Engineer: Which surface of the target does this nanobody cover? The target is a Rhodobacterales protein containing a transcriptional coactivator p15 (PC4) C-terminal domain.

Target: MTHQPIHKIRLGLITATIWDNDGFYSVDLSRSYRDKDGNWQNTATFSQADLLNIAKCAERAEIWISRKTHAAQ

Starting nanobody: QVQLVESGGGLVQPRGSLRLSCAASGFTFSTFAMSWYRQAPGKEREMVSTIRAVGGRTNYSDSVKGRFTISRDNAKNTVYLHMNSLKPEDTAVYYCNAIALADGPWGQGTQVTVSS

Folding the sequences together gives this model.
Amino acid sequence: MTHQPIHKIRLGLITATIWDNDGFYSVDLSRSYRDKDGNWQNTATFSQADLLNIAKCAERAEIWISRKTHAAQ
Amino acid sequence: QVQLVESGGGLVQPRGSLRLSCAASGFTFSTFAMSWYRQAPGKEREMVSTIRAVGGRTNYSDSVKGRFTISRDNAKNTVYLHMNSLKPEDTAVYYCNAIALADGPWGQGTQVTVSS
Repeated sequence: MTHQPIHKIRLGLITATIWDNDGFYSVDLSRSYRDKDGNWQNTATFSQADLLNIAKCAERAEIWISRKTHAAQ
Repeated sequence: QVQLVESGGGLVQPRGSLRLSCAASGFTFSTFAMSWYRQAPGKEREMVSTIRAVGGRTNYSDSVKGRFTISRDNAKNTVYLHMNSLKPEDTAVYYCNAIALADGPWGQGTQVTVSS
């Protein structure tokens, strides 16, 4: 049995973070990148090149939540 | 370069308390959710607590819920883990990390040993 407070799905620099709030799930979608100074930044602004990875992360997150919700019945 | 420096570990009696600190650099700390992990000998590293970047919402694994408190100070680029009611099974090396950061290094961690 997994006792993790979150579940994470990553494709390249795109991350879907699934937060478990006592069986109510919410999902953050974000992109990390290095700025001009070499520091990592985190943003919810996406370019065209990121959109397919966003869509795939969202789909995988929905599947994961659906499985958790079904298993809890 | 991403750097994570954990501190505050030590040897403590059961039911004792410790406060861990993690100083972070190389990323804009305030925009990343932060987490604490632990790894006991012969076991895989497990996430025990998280804190969101915005709003400060926290989540805990069942094993530490009610006993541990995560907090952050964005002005100091530091995340904390306040550990109360410690048990021998909490014995592990504790690590911090940023959620959603692309593969960055792990720090050396800080050893917590709860005597039996």

Analyst: Mostly β-strands, including the target's W19 and W40. Numbering runs sequentially along each chain, not by an antibody scheme. All structures and binding changes here are computed, not measured. Each trial mutates the baseline, the best design so far.

Engineer: True or false: R57Y in CDR2 with A102P in CDR3 would favor binding.

Analyst: True, by prediction. R57 only grazes target N21, whereas tyrosine hydrogen-bonds to it and lies against target W19. Proline keeps alanine's contact with target W40 and adds L13 and S32. Either could help, and both enter the baseline.

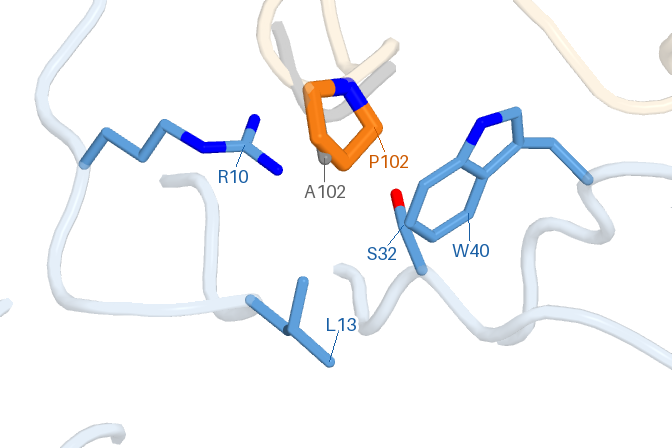
A102P, old side chain gray and new orange, with target R10, L13, S32 and W40 in blue. Each close-up shows one of several predicted models, with close polar atoms joined by dashes; some don't hold up in repeat predictions, and the text doesn't count them.

Engineer: Does T31S in CDR1 with R52F in CDR2 impair binding?

Analyst: Yes, predicted binding is severely impaired, with no reliable pose. T31 hydrogen-bonds to target N42, while R52 rests on target W19 and forms a salt bridge with D28. Phenylalanine cannot replace that charge, though serine may share the blame.

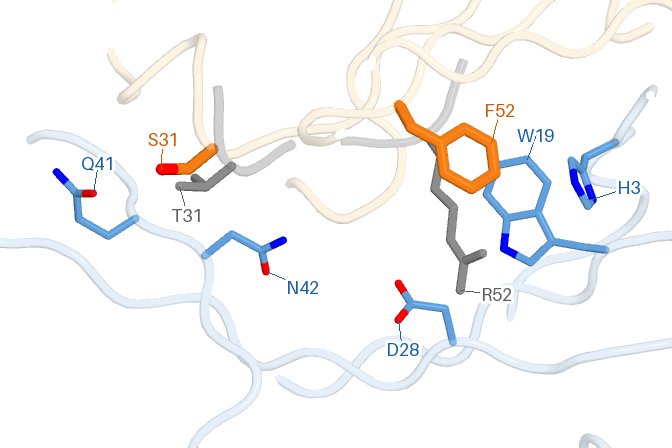
T31S and R52F, with target H3, W19, D28, Q41 and N42.

Engineer: Would N59F, in CDR2, be expected to raise or lower binding?

Analyst: Lower it, most likely by a lot. N59 hydrogen-bonds to the target backbone at P5 and D20. A phenyl ring cannot, and may be too bulky here, but there is no trustworthy pose to inspect.

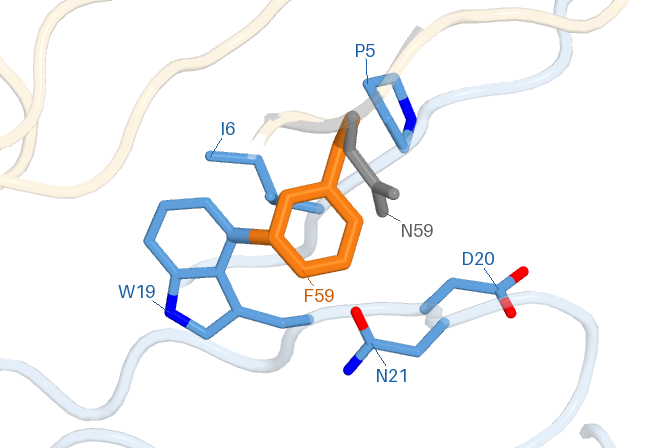
N59F, with target P5, I6, W19, D20 and N21.

Engineer: With F27D in CDR1 and R52V, does the nanobody still hold on as well?

Analyst: No, it is predicted to hold on far less well, and its placement is uncertain. The pair removes both a ring lying against target W40 and the charge that pairs with target D28. Either loss could matter.

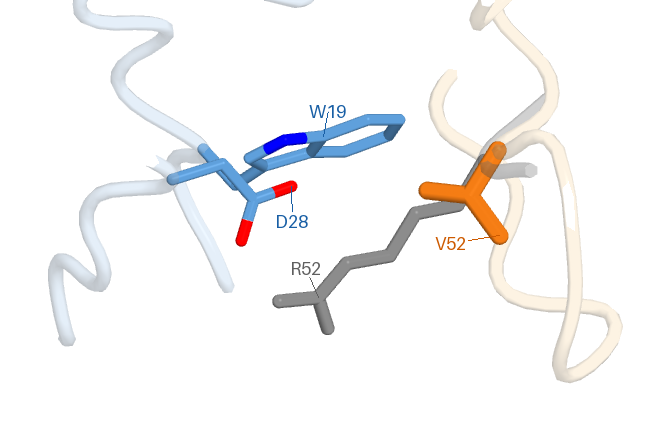
R52V laid onto the earlier design's pose, with target W19 and D28.

Engineer: What are F32W in CDR1 and I99F in CDR3 likely to do to binding?

Analyst: Likely diminish it. Tryptophan adds contact with target S32, and phenylalanine reaches beyond target T17 to I6, H7 and K8. Binder P102 gains a backbone hydrogen bond, but binder A100 loses its bond to target S32. The larger rings may shift CDR3.

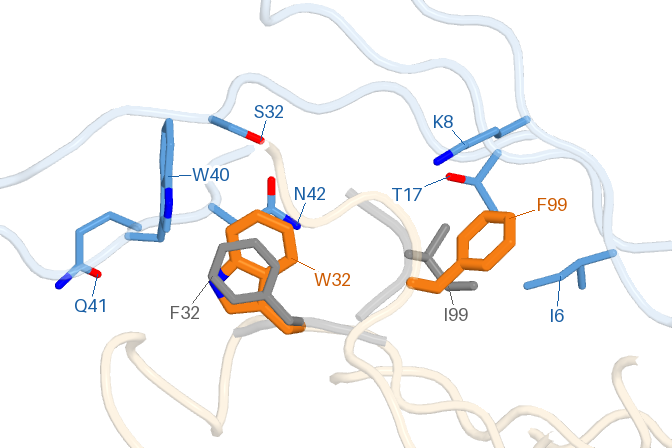
F32W and I99F, with target I6, K8, T17, S32 and W40.

Engineer: Is the CDR3 variant with L101V and P102I worse at binding than the baseline?

Analyst: Yes, worse in the prediction. Valine still meets target W40, while isoleucine trades target S32 for R10. Farther away, binder T31 loosens on target N42 and binder Y57 leaves target W19, suggesting that the pair alters how the nanobody sits.

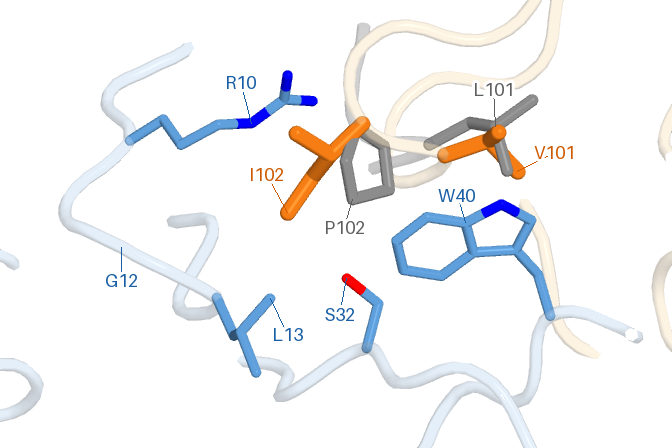
L101V and P102I, with target R10, G12, L13, S32 and W40.

Engineer: True or false: G26R in CDR1 with A100F in CDR3 would favor binding.

Analyst: False; it is predicted to disfavor binding strongly, leaving no credible pose. Both original residues hydrogen-bond through their backbones, G26 to target W40 and A100 to target R10 and S32. Large side chains may prevent such a close approach.

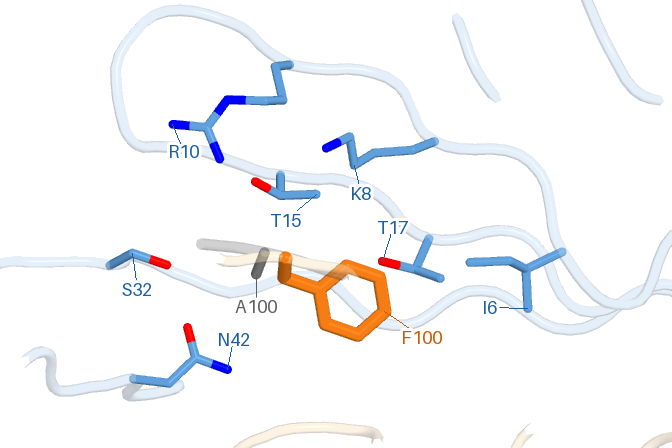
A100F, with target R10, T15, T17 and S32.

Engineer: Does the reversion P102A impair binding?

Analyst: No; predicted binding is left about intact. Alanine keeps target W40 and gives up L13 and S32, so those contacts seem dispensable. This points to R57Y as the main source of the first trial's gain. The baseline retains P102.

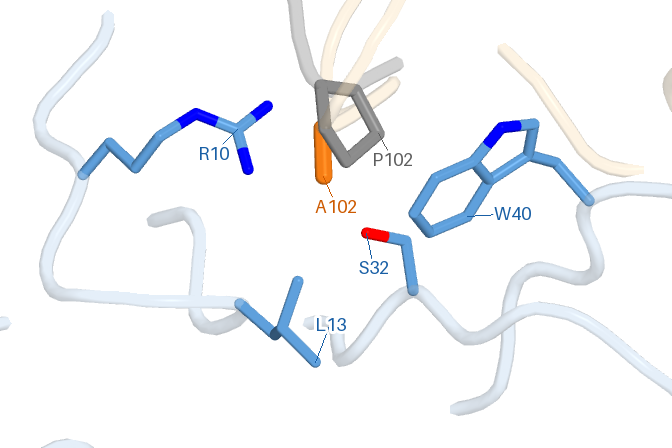
P102A, with target R10, L13, S32 and W40.

Engineer: Would R52L with L101M be expected to raise or lower binding?

Analyst: Lower it sharply, most likely, and no dependable pose emerges. Leucine cannot form R52's salt bridge with target D28, and methionine replaces a side chain touching target W40. Every R52 replacement so far fares badly, but always alongside another mutation.

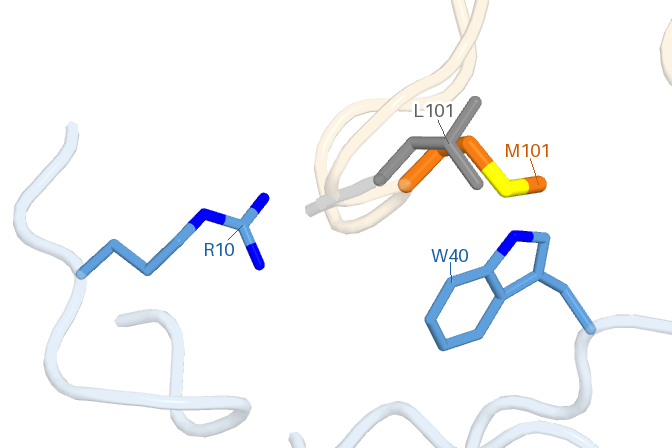
L101M, with target R10 and W40.

Engineer: Does the N59Y variant still hold onto the target as well as before?

Analyst: No, it is modelled to hold on less well. Tyrosine touches target P5, W19, D20 and N21 but forfeits asparagine's hydrogen bonds. Binder Y57 also loses its packing on target W19 and its bond to N21, so the two tyrosines may compete for room.

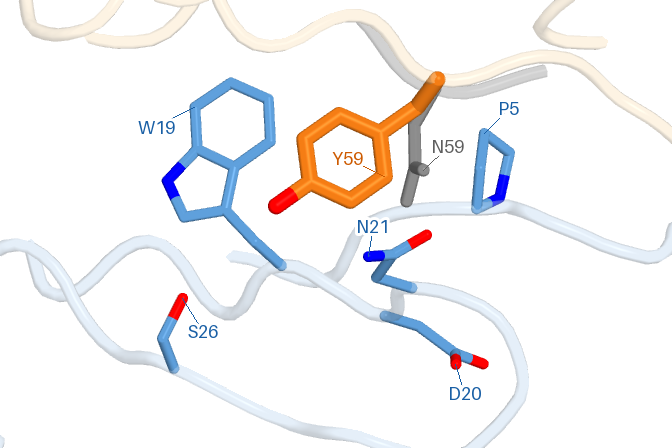
N59Y, with target P5, W19, D20, N21 and S26.

Engineer: What's F27W likely to do to binding?

Analyst: Likely diminish it greatly. Either ring contacts target W40, but with tryptophan the neighboring binder G26 loses its backbone hydrogen bond to that residue. The extra bulk may pry the paired backbones apart.

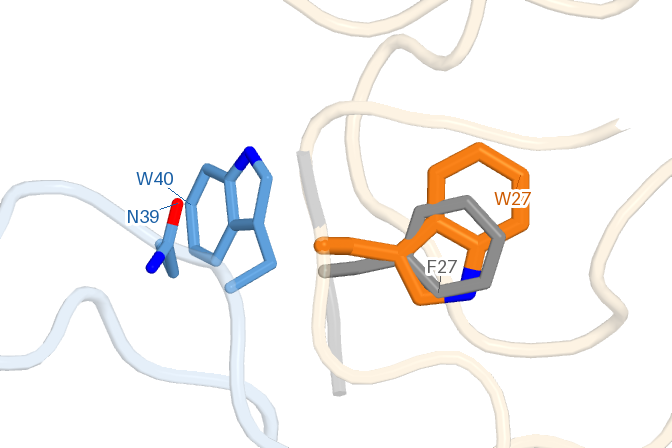
F27W, with target N39 and W40.

Engineer: Is the T31W variant worse at binding than the baseline?

Analyst: Yes, far worse as computed. Tryptophan keeps threonine's packing and backbone hydrogen bond with target N42, but loses a further bond to that residue's backbone, probably for want of the hydroxyl. Binder A100 also loses its bond to target R10.

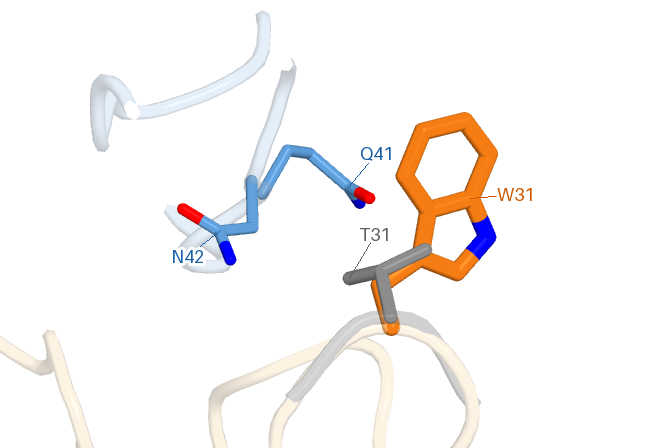
T31W, with target Q41 and N42.

Engineer: True or false: relative to the baseline, F27G would favor binding.

Analyst: False; predicted binding falls steeply, with no convincing pose. Glycine removes the ring that lies against target W40. Since tryptophan also fares badly, this position seems to need something close to phenylalanine's size.

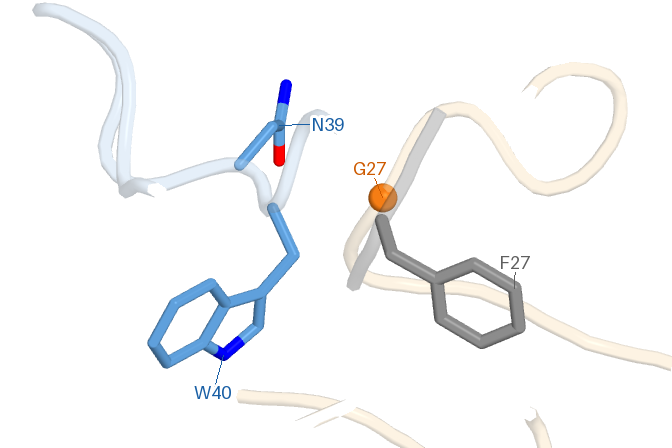
F27G, with target N39 and W40.

Engineer: Does I99K impair binding?

Analyst: Yes, heavily in the prediction, and the nanobody cannot be placed reliably. Isoleucine sits against target T17. Lysine would bring positive charge near target K8 and R10, which may repel it.

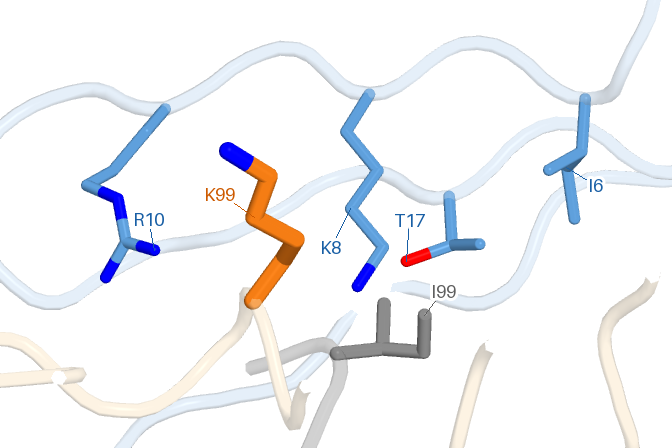
I99K, with target I6, K8, R10 and T17.

Engineer: Would G26W with I99A be expected to raise or lower binding?

Analyst: Lower it greatly, most likely, with the pose left unresolved. Tryptophan may crowd the backbone pairing with target W40, while alanine may leave a gap over target T17. This trial cannot separate the two.

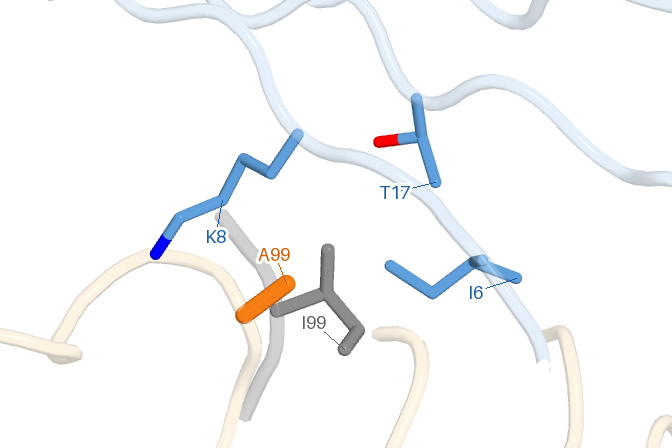
I99A laid onto the earlier design's pose, with target I6, K8 and T17.

Engineer: Does the N59V variant still hold on as well as before?

Analyst: Yes, and even better, by prediction. Valine gives up the hydrogen bonds to target P5 and D20, but keeps packing against P5 and W19 and adds I6 and N21. This largely nonpolar patch seems to suit a compact hydrophobe, so phenylalanine and tyrosine probably suffer more from bulk than from lost bonds. N59V joins the baseline.

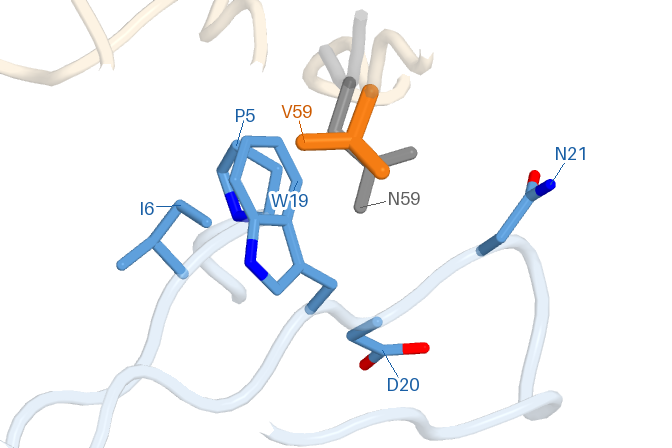
N59V, with target P5, I6, W19, D20 and N21.

Engineer: What's L101R likely to do to binding?

Analyst: Likely diminish it severely, and no clear pose remains. Leucine offers target W40 a nonpolar surface. Arginine is longer and charged, and may be repelled by nearby target R10.

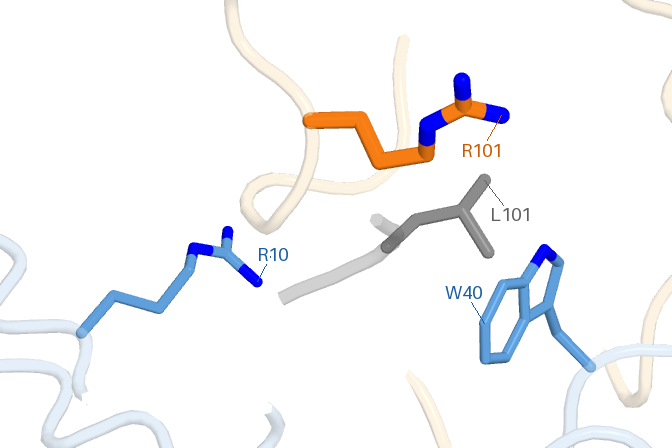
L101R laid onto the earlier design's pose, with target R10 and W40.

Engineer: Is the P102K variant worse at binding than the baseline?

Analyst: Yes, it is predicted to be worse. Lysine keeps target L13 but loses S32 and W40. Alanine is tolerated while touching only W40, so losing that contact, or adding charge near target R10, is the likelier cause.

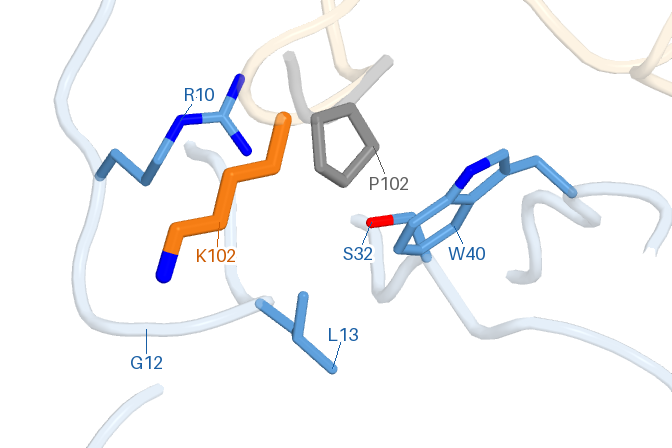
P102K, with target R10, G12, L13, S32 and W40.

Engineer: Which design comes out best overall?

Analyst: The one carrying R57Y, N59V and A102P. Its predicted binding is far better than the starting nanobody's, though confidence in the modelled interface is moderate.

Final sequence: QVQLVESGGGLVQPRGSLRLSCAASGFTFSTFAMSWYRQAPGKEREMVSTIRAVGGYTVYSDSVKGRFTISRDNAKNTVYLHMNSLKPEDTAVYYCNAIALPDGPWGQGTQVTVSS

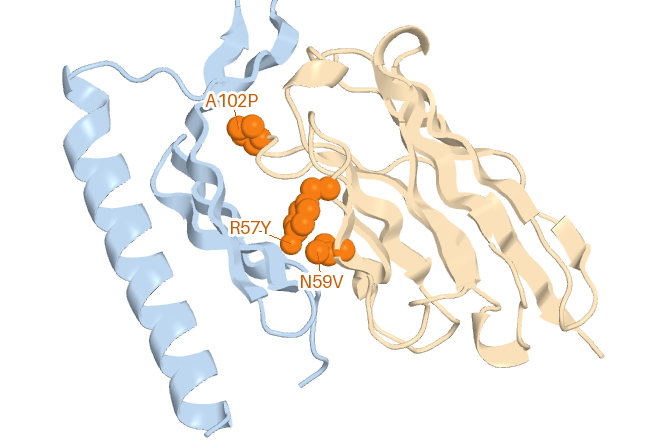
The whole final complex, target pale blue and binder pale orange, with the R57Y, N59V and A102P side chains as orange spheres.

Engineer: What does this target want from a binder?

Analyst: The predictions favor a close fit around its two interface tryptophans. Around target W19, they favor tyrosine at binder position 57 and compact, nonpolar valine at 59, where aromatic rings do poorly. Binder R52, paired with target D28, looks worth keeping, although no trial changes it alone.

Along target W40 to N42, they favor preserving CDR1's backbone pairing, with phenylalanine at binder position 27 and small, hydrogen-bonding threonine at 31. In CDR3, they favor aliphatic I99 and L101, with proline or alanine at 102. Binder G26 and A100 are probably best left small, though that evidence comes from paired mutations.

The predictions argue against positive charge in CDR3 near target K8 and R10, and against added bulk where the backbones meet.